A binder at this site on the CENP-V/GFA domain-containing protein from Alphaproteobacteria had to satisfy two kinds of chemistry at once. Leucine, proline and phenylalanine side chains offered nonpolar surface to bury, but they lay among charged residues and exposed loop backbone, which are costly to strip of water unless a polar partner takes its place.

The target sequence was: MADARCSCGALRLMLSEPAKLVVACHCLDCQRRTGAPFGVGAFYPVDAVAISGTSKEFTREAASGGKVHTYFCPSCGSSVYWKADNLPSFVGVAVGAMADPKFPAPARSVFEQSKHDWVQIEGAEHFQQSSAAKNSN

The starting antibody Fv was: VH: EVQLVQSGAEVKKPGSSVKVSCKASGGTLGDATINWVRQAPGQGLEWMGGILRYFNLVNYAQKFQGRVTITADESTSTAYMELSSLRSEDTAVYFCAREDYDEGERYDIWGQGTMVTVSS VL: QSVLTQPPSASGTPGLRVTISCSGSSSNIGINGVNWYQHLPGTAPKLLIHSNNKRPSGVPDRFSGSKSGTSASLAISGLQSEDEADYYCAAIDSRTRDVVFGGGTKLTVL

Co-folded model of the target and the binder:
Amino acid sequence: MADARCSCGALRLMLSEPAKLVVACHCLDCQRRTGAPFGVGAFYPVDAVAISGTSKEFTREAASGGKVHTYFCPSCGSSVYWKADNLPSFVGVAVGAMADPKFPAPARSVFEQSKHDWVQIEGAEHFQQSSAAKNSN
Amino acid sequence: EVQLVQSGAEVKKPGSSVKVSCKASGGTLGDATINWVRQAPGQGLEWMGGILRYFNLVNYAQKFQGRVTITADESTSTAYMELSSLRSEDTAVYFCAREDYDEGERYDIWGQGTMVTVSS
Amino acid sequence: QSVLTQPPSASGTPGLRVTISCSGSSSNIGINGVNWYQHLPGTAPKLLIHSNNKRPSGVPDRFSGSKSGTSASLAISGLQSEDEADYYCAAIDSRTRDVVFGGGTKLTVL
Repeated sequence: MADARCSCGALRLMLSEPAKLVVACHCLDCQRRTGAPFGVGAFYPVDAVAISGTSKEFTREAASGGKVHTYFCPSCGSSVYWKADNLPSFVGVAVGAMADPKFPAPARSVFEQSKHDWVQIEGAEHFQQSSAAKNSN
Repeated sequence: EVQLVQSGAEVKKPGSSVKVSCKASGGTLGDATINWVRQAPGQGLEWMGGILRYFNLVNYAQKFQGRVTITADESTSTAYMELSSLRSEDTAVYFCAREDYDEGERYDIWGQGTMVTVSS
Repeated sequence: QSVLTQPPSASGTPGLRVTISCSGSSSNIGINGVNWYQHLPGTAPKLLIHSNNKRPSGVPDRFSGSKSGTSASLAISGLQSEDEADYYCAAIDSRTRDVVFGGGTKLTVL
């Protein structure tokens, strides 16, 4: 069972299943959220995520429509997990909050249209925008 | 209230392929995983693979890698499982199942099952 | 041969309690949540327990699950004749990323 936590440890997640997908995201919102040139998220079924401690929510619009609800520790500021309205069956977890250098590498690298030129994500499938399935319209 | 309706029973010869359909009636395929599980006569349940449609992500059981193909057609809300190079031991009831969530609590929806008989 | 080990049969008396065991390994039950399925022959399986001990809506509270180390257990209290079915444990195996099932336990209510 993996776990993730904020810097101070007050906000913790216990993960009872493997991540369904690990993604490097270069969108500007992920860059702002992390303060890094990209974010790395792991997606888990909602029932595989047990959350303890206090979090505060910040909600933003997603480029794909709908809202993204991000959750951070009010004491130390670490952004640990999020939920997207268009993906209600899953929770996104910040891979950095695992603090585990052996955590699996991203399988996909998305929104590369805003990727920093010097960043390279080895071994991932690359997308200029989202890797979500497209609707026929 | 979504229901999963599977295609009808099939009789196949060894060496051929079968493609079983699983249609979501009363809704869409959703954002959760559609799994395929079979049960051979007198045997237990066996997972074959699943598709997480939102990400177009497919996982196959190691045992079936190379023989099974799982797809989905969003315009018809139908998932498919195709098993090739059929053998008599592939005779089984094949089920599709959707993981779903109500207010964050998991439940499942199963199709009625499709009997596939492989005989010469 | 199933990856998870269950007894092939179990029996219980109406009104009493029965347990069904499921044994796995550190790569499946040891680190991942356990599901339990009820299967009445001629019908589709039904999820009884997920995440070791959680019941989906509509499953009676006389069904409960637990996990210790690499083993899991399904308990049925207040046993009823309609509980006569096959029961399967399942978990993800992290080495293969397969969903693995136990061999199933046929429960007879006497």

Binder residues are prefixed HC (heavy chain) or LC (light chain) and numbered sequentially along each chain; residues without a prefix belong to the target. Both the structures and the effects of mutation were computed, not measured. Each step modified the running best, initially the starting Fv, and was carried forward only where stated.

The first step was HC L52→R in CDR-H2. Taken alone, this variant was predicted to bind far less tightly than the running best. The leucine had rested against K20 and F90, whereas the variant could not be placed reliably on the target. A positive charge was probably ill suited to a niche formed by a lysine and an aromatic ring.

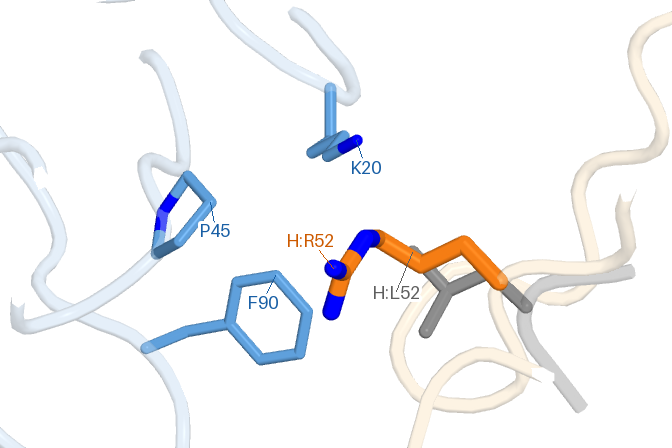
HC L52→R is overlaid on the earlier pose, with the old side chain in gray, the new one in orange, and target K20, P45 and F90 in blue. In every panel, a dashed line is a polar contact in that particular model; a bond that most other predictions lack is treated as absent in the text.

The second step introduced LC I92→Y in CDR-L3, and predicted affinity was greatly diminished. The isoleucine had lain against E17 and P18 in a target loop. No dependable binding geometry emerged with tyrosine, whose long, rigid ring may have exceeded the space available.

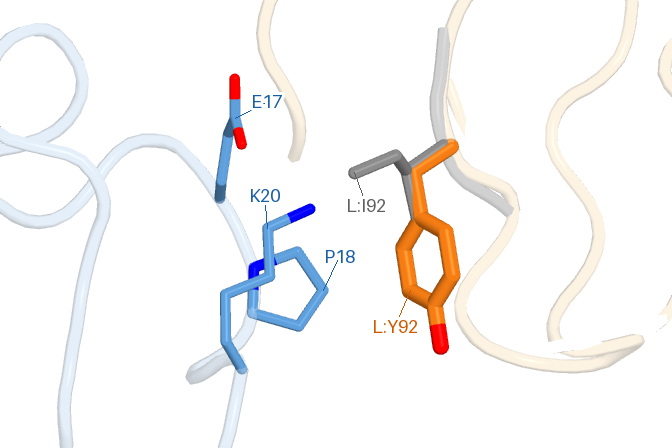
LC I92→Y is overlaid on the earlier pose beside target E17, P18 and K20.

Relative to the running best, HC D31→G in CDR-H1 weakened the modelled association. The aspartate had contacted L87 and P88 and hydrogen-bonded to both the backbone and side chain of S89. The variant's placement was uncertain, but glycine has no side chain to accept hydrogen bonds and presumably gave up this polar anchor.

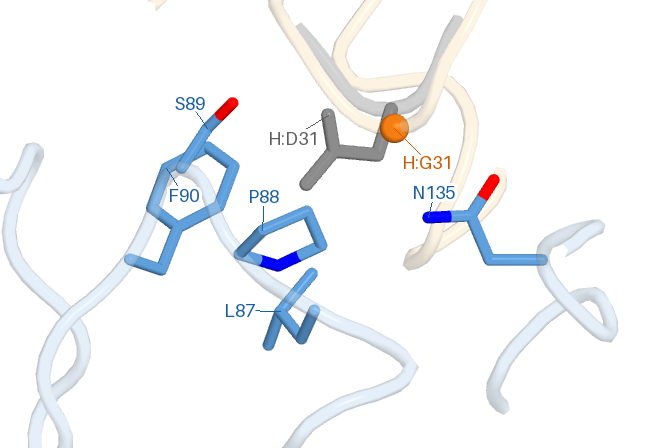
HC D31→G is shown with target L87, P88, S89 and F90.

The fourth step paired HC G104→P in CDR-H3 with LC R97→K in CDR-L3, and predicted binding went sharply down. The glycine had grazed V46 and D47, and the arginine had hydrogen-bonded to the backbone of A19. Proline may have distorted its loop, or the shorter lysine may have missed that bond. With no reliable complex and neither mutation tested alone, the cause remained open.

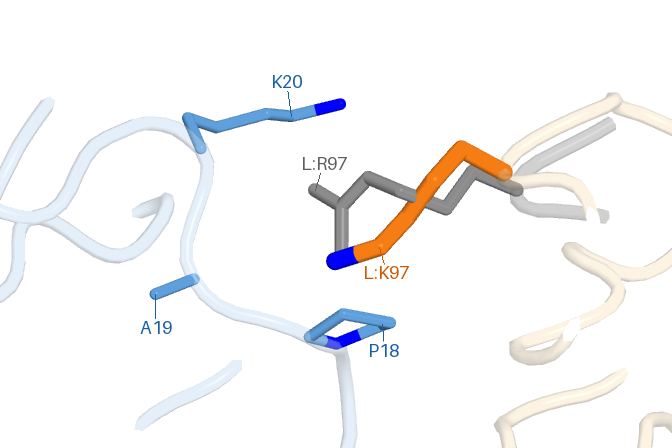
LC R97→K is shown with target P18, A19 and K20.

When HC L52→G was compared with the running best, the computed advantage lay heavily with the running best. Glycine removed the side chain that had covered K20 and F90, and the binding mode became uncertain. Since no charge was introduced this time, losing the leucine's packing seemed sufficient to do harm, although added flexibility could have contributed.

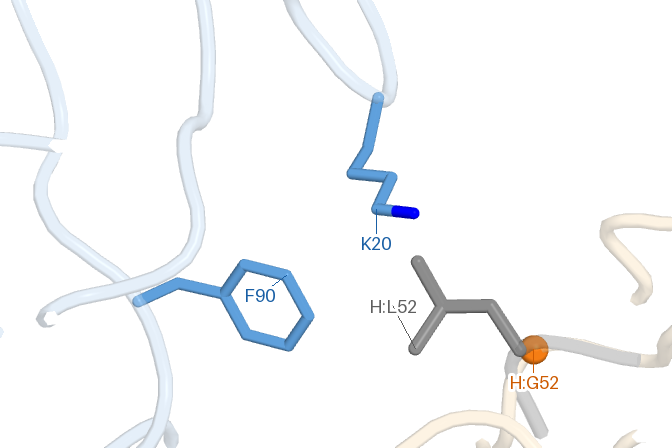
HC L52→G is superimposed on the earlier pose near target K20 and F90.

In the LC S94→I variant, the predicted interaction was roughly preserved. This CDR-L3 serine had only brushed P18, and isoleucine found no lasting contact. The added nonpolar surface apparently had nothing to be buried against, and serine was retained.

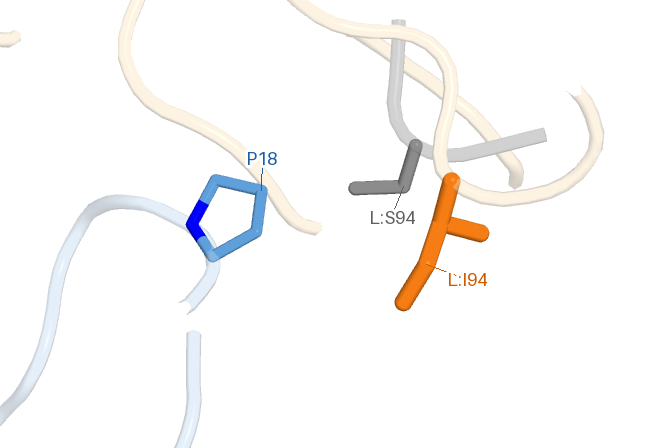
LC S94→I is shown near target P18.

The seventh step, LC N32→L in CDR-L1, gave a variant expected to bind less tightly than the running best. Leucine lay against P18 as asparagine had, but three hydrogen bonds disappeared: the backbone pairings of LC I31 with M1 and LC G33 with S16, and the bond from LC H50 to D47. The branched side chain may have shifted the light chain enough to disturb these polar contacts.

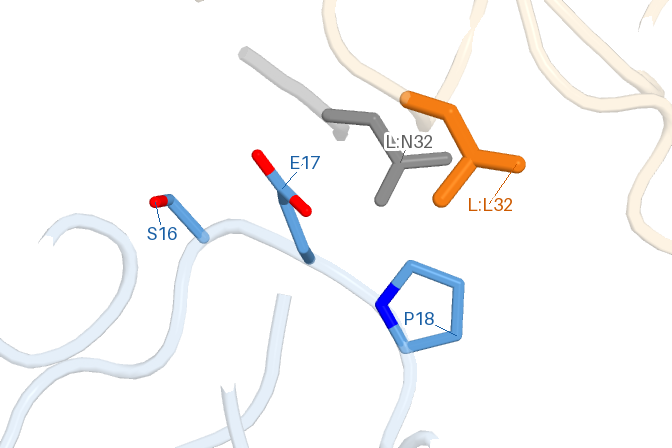
LC N32→L is shown with target S16, E17 and P18.

With HC R53→P in CDR-H2, predicted affinity improved, and the variant became the running best. The arginine had only skimmed A133, proline made no persistent contact, and the backbone bond between LC I31 and M1 was lost. The contacts therefore did not explain the gain. Proline may have stiffened the loop that presented HC L52, HC Y54 and HC F55 to the target.

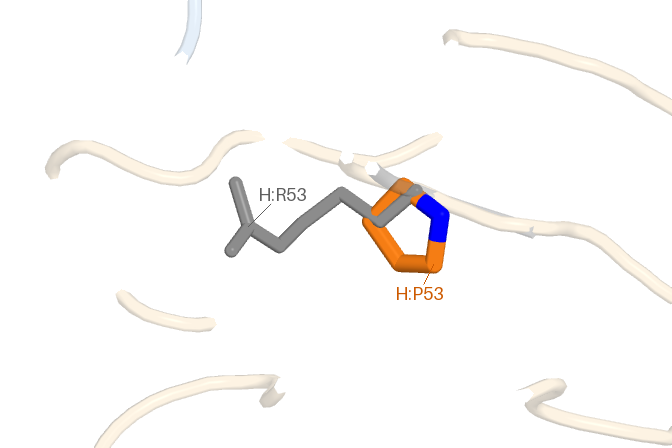
HC R53→P is shown with no target residue close enough to be drawn.

Relative to this new running best, LC S94→N did not appreciably alter the modelled association and was not kept. Asparagine, like serine, made only glancing contact with P18. A polar and a nonpolar replacement had now both been tolerated, as would fit a position at the rim of the interface.

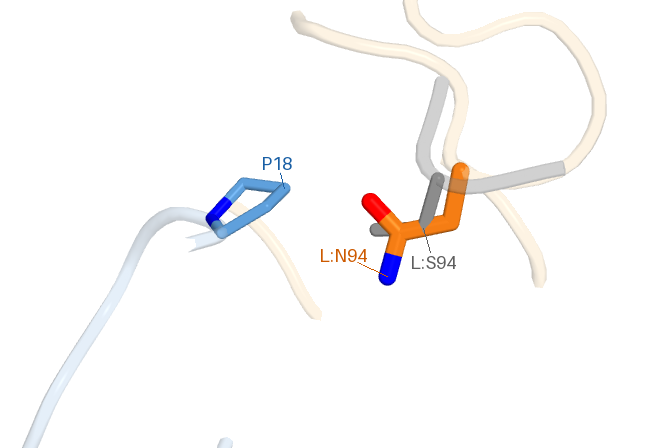
LC S94→N is shown near target P18.

For HC L52→F, the prediction was that binding fell steeply. Phenylalanine kept the hydrophobic character of the leucine that had met K20 and F90, yet no well-defined complex resulted. Together with the arginine and glycine variants, this suggested that size and shape mattered here, and that hydrophobicity alone was insufficient.

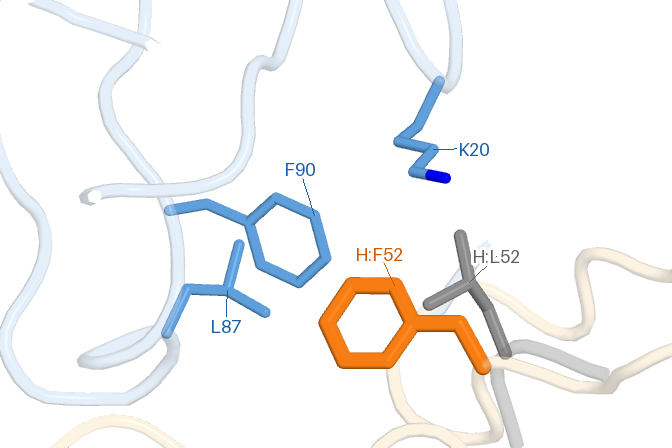
HC L52→F is overlaid on the earlier pose with target K20, L87 and F90.

Between LC I92→R and the running best, predicted binding favored the running best. Arginine kept the isoleucine's contact with P18 but lost that with E17, and its charge ended up close to the similarly positive K20. Repulsion probably added to a poorer fit at a position that had also disfavored the larger tyrosine.

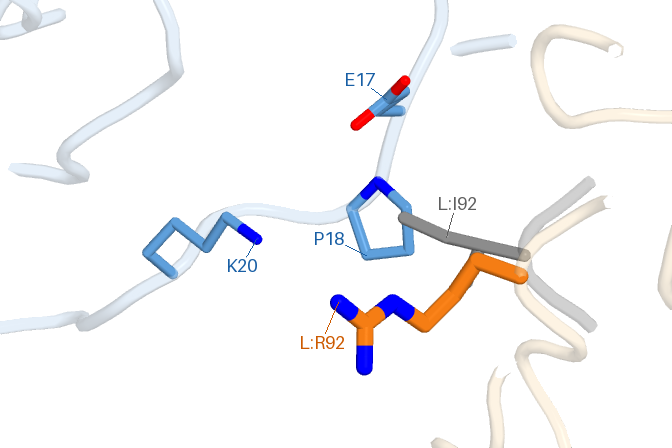
LC I92→R is shown with target E17, P18 and K20.

In the variant combining HC R106→I in CDR-H3 with LC D98→S in CDR-L3, the computed interaction was greatly weakened. The arginine had packed against D47 and formed a salt bridge with it, whereas LC D98 had no consistent target partner. The variant could not be positioned with confidence. Loss of the salt bridge was the likelier cause, although the two mutations were not separated.

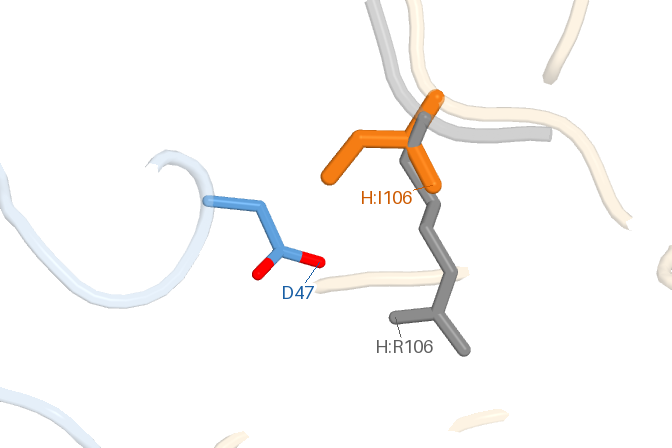
HC R106→I is superimposed on the earlier pose beside target D47.

Taken alone, LC N32→Y was predicted to bind more tightly, and it was carried forward with HC R53→P. In the preceding running best, the asparagine had only lightly touched S16, E17 and P18; tyrosine packed against all three. Its flat ring probably covered this loop in a way that leucine, which had engaged only P18, could not.

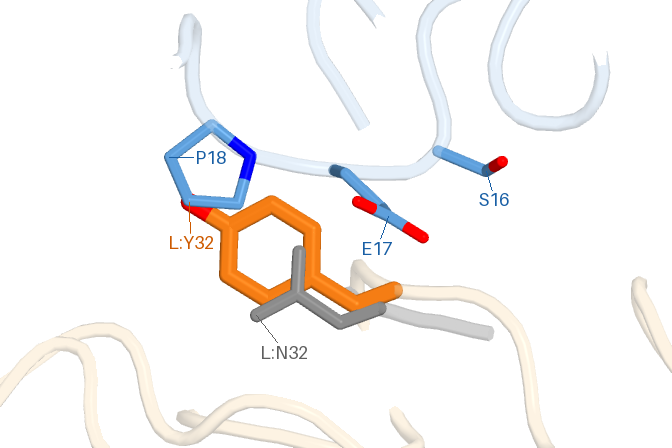
LC N32→Y is shown with target S16, E17 and P18.

The fourteenth step was HC E103→T in CDR-H3, and predicted affinity diminished. Neither residue held a stable contact with the target. Elsewhere, HC Y54 gained a hydrogen bond to N86 and LC H50 gained packing and a hydrogen bond with D47, while HC L52 lost contact with K20. These mixed changes gave no clear explanation, though an indirect effect through loop shape was possible.

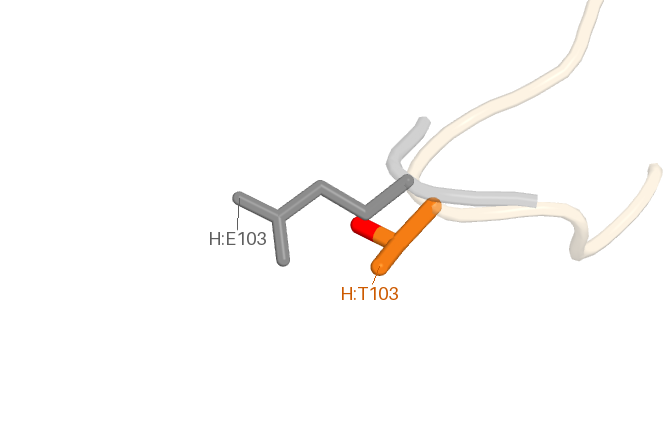
HC E103→T is shown with no target residue within drawing range.

Relative to the running best, HC L57→K in CDR-H2 weakened the predicted association. Lysine still lay against L21, as leucine had, and hydrogen bonds appeared from the backbone of HC N56 to R108 and from LC H50 to D47. These gains were perhaps outweighed by placing a positive charge on a nonpolar contact near K20 and R108.

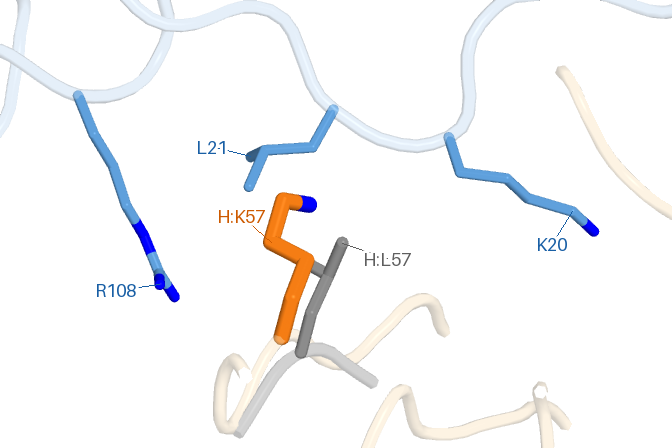
HC L57→K is shown with target K20, L21 and R108.

For HC Y101→I in CDR-H3, computed binding was down by a wide margin. Tyrosine had spanned V46, D47 and S89 and hydrogen-bonded to D47. Isoleucine contacted P45, V46 and D47 but neither reached S89 nor made that bond, while HC D31 lost its packing with L87 and HC L52 with K20. The tyrosine's reach and hydroxyl group thus appeared to help seat the heavy chain.

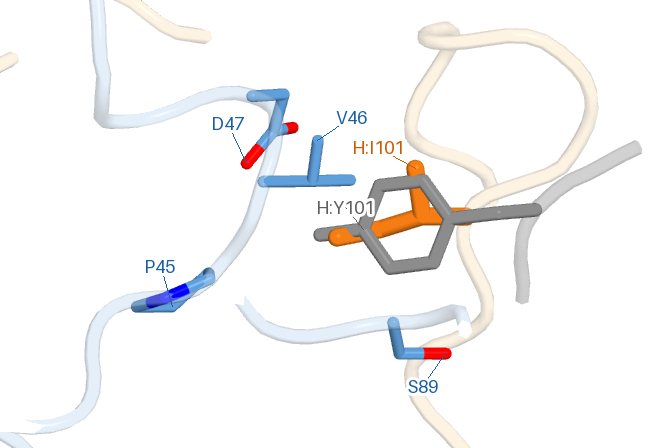
HC Y101→I is shown with target P45, V46, D47 and S89.

The next step combined HC E105→S in CDR-H3 with LC G33→R in CDR-L1. The predicted advantage went to the variant, which became the running best. HC position 105 had no stable target contact before or after. LC R33 kept the glycine's backbone bond to S16, packed against S16, E17, D47 and A48, formed salt bridges with E17 and D47, and hydrogen-bonded to the D47 backbone. Bonds from the HC N56 backbone to R108 and from LC H50 to D47 also appeared. An arginine bridging two acidic residues was a plausible source of the gain, but neither mutation was isolated, and removing the binder's glutamate may also have helped.

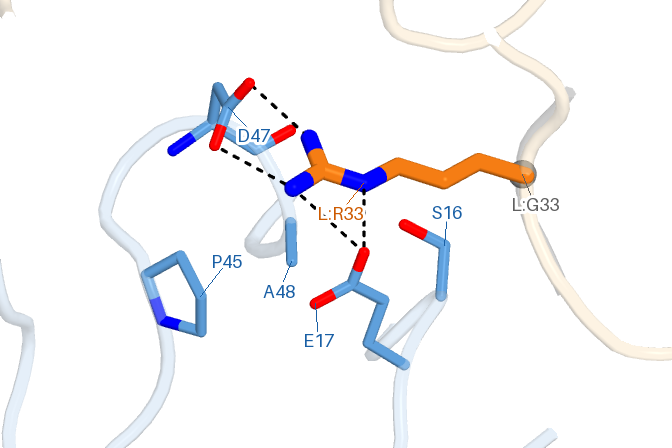
LC G33→R is shown with target S16, E17, P45, D47 and A48.

The best design overall carried HC R53→P, HC E105→S, LC N32→Y and LC G33→R. It was predicted to bind far better than the starting Fv, and its interface was modelled with confidence.

Its sequence was: VH: EVQLVQSGAEVKKPGSSVKVSCKASGGTLGDATINWVRQAPGQGLEWMGGILPYFNLVNYAQKFQGRVTITADESTSTAYMELSSLRSEDTAVYFCAREDYDEGSRYDIWGQGTMVTVSS VL: QSVLTQPPSASGTPGLRVTISCSGSSSNIGIYRVNWYQHLPGTAPKLLIHSNNKRPSGVPDRFSGSKSGTSASLAISGLQSEDEADYYCAAIDSRTRDVVFGGGTKLTVL

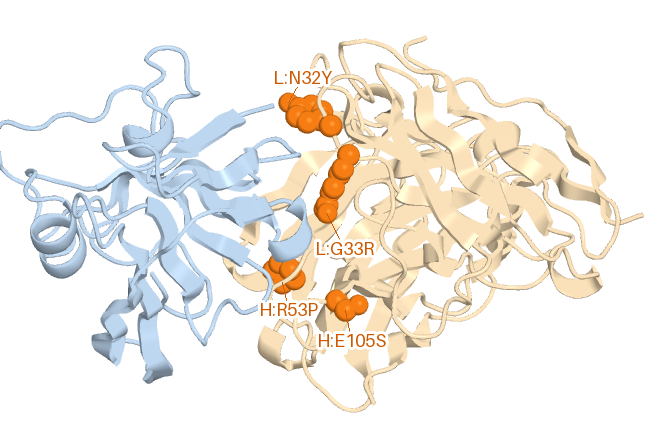
The final complex is shown with the target in pale blue, the binder in pale orange, and side chains that differ from the start as orange spheres.

On the nonpolar part of this target, the predictions favored well-fitted aliphatic side chains: leucine at HC 52 against K20 and F90, leucine at HC 57 against L21, and isoleucine at LC 92 beside P18. They favored tyrosine where a broad surface had to be spanned, at HC 101 and LC 32, aspartate at HC 31 for hydrogen bonds to S89, and proline at HC 53, possibly for loop support. Around the acidic E17 and D47, the preferred designs had arginine at HC 106 and LC 33, although this evidence came from paired mutations, as did that for LC R97. HC Y54 and HC F55 also lay in the interface but were not varied, and LC 94 tolerated both replacements tried. The changes to avoid, on these predictions, were positive charge near K20, larger side chains at HC 52 or LC 92, glycine at HC 31 or HC 52, branched aliphatic residues in place of tyrosine at HC 101 or LC 32, and threonine at HC 103.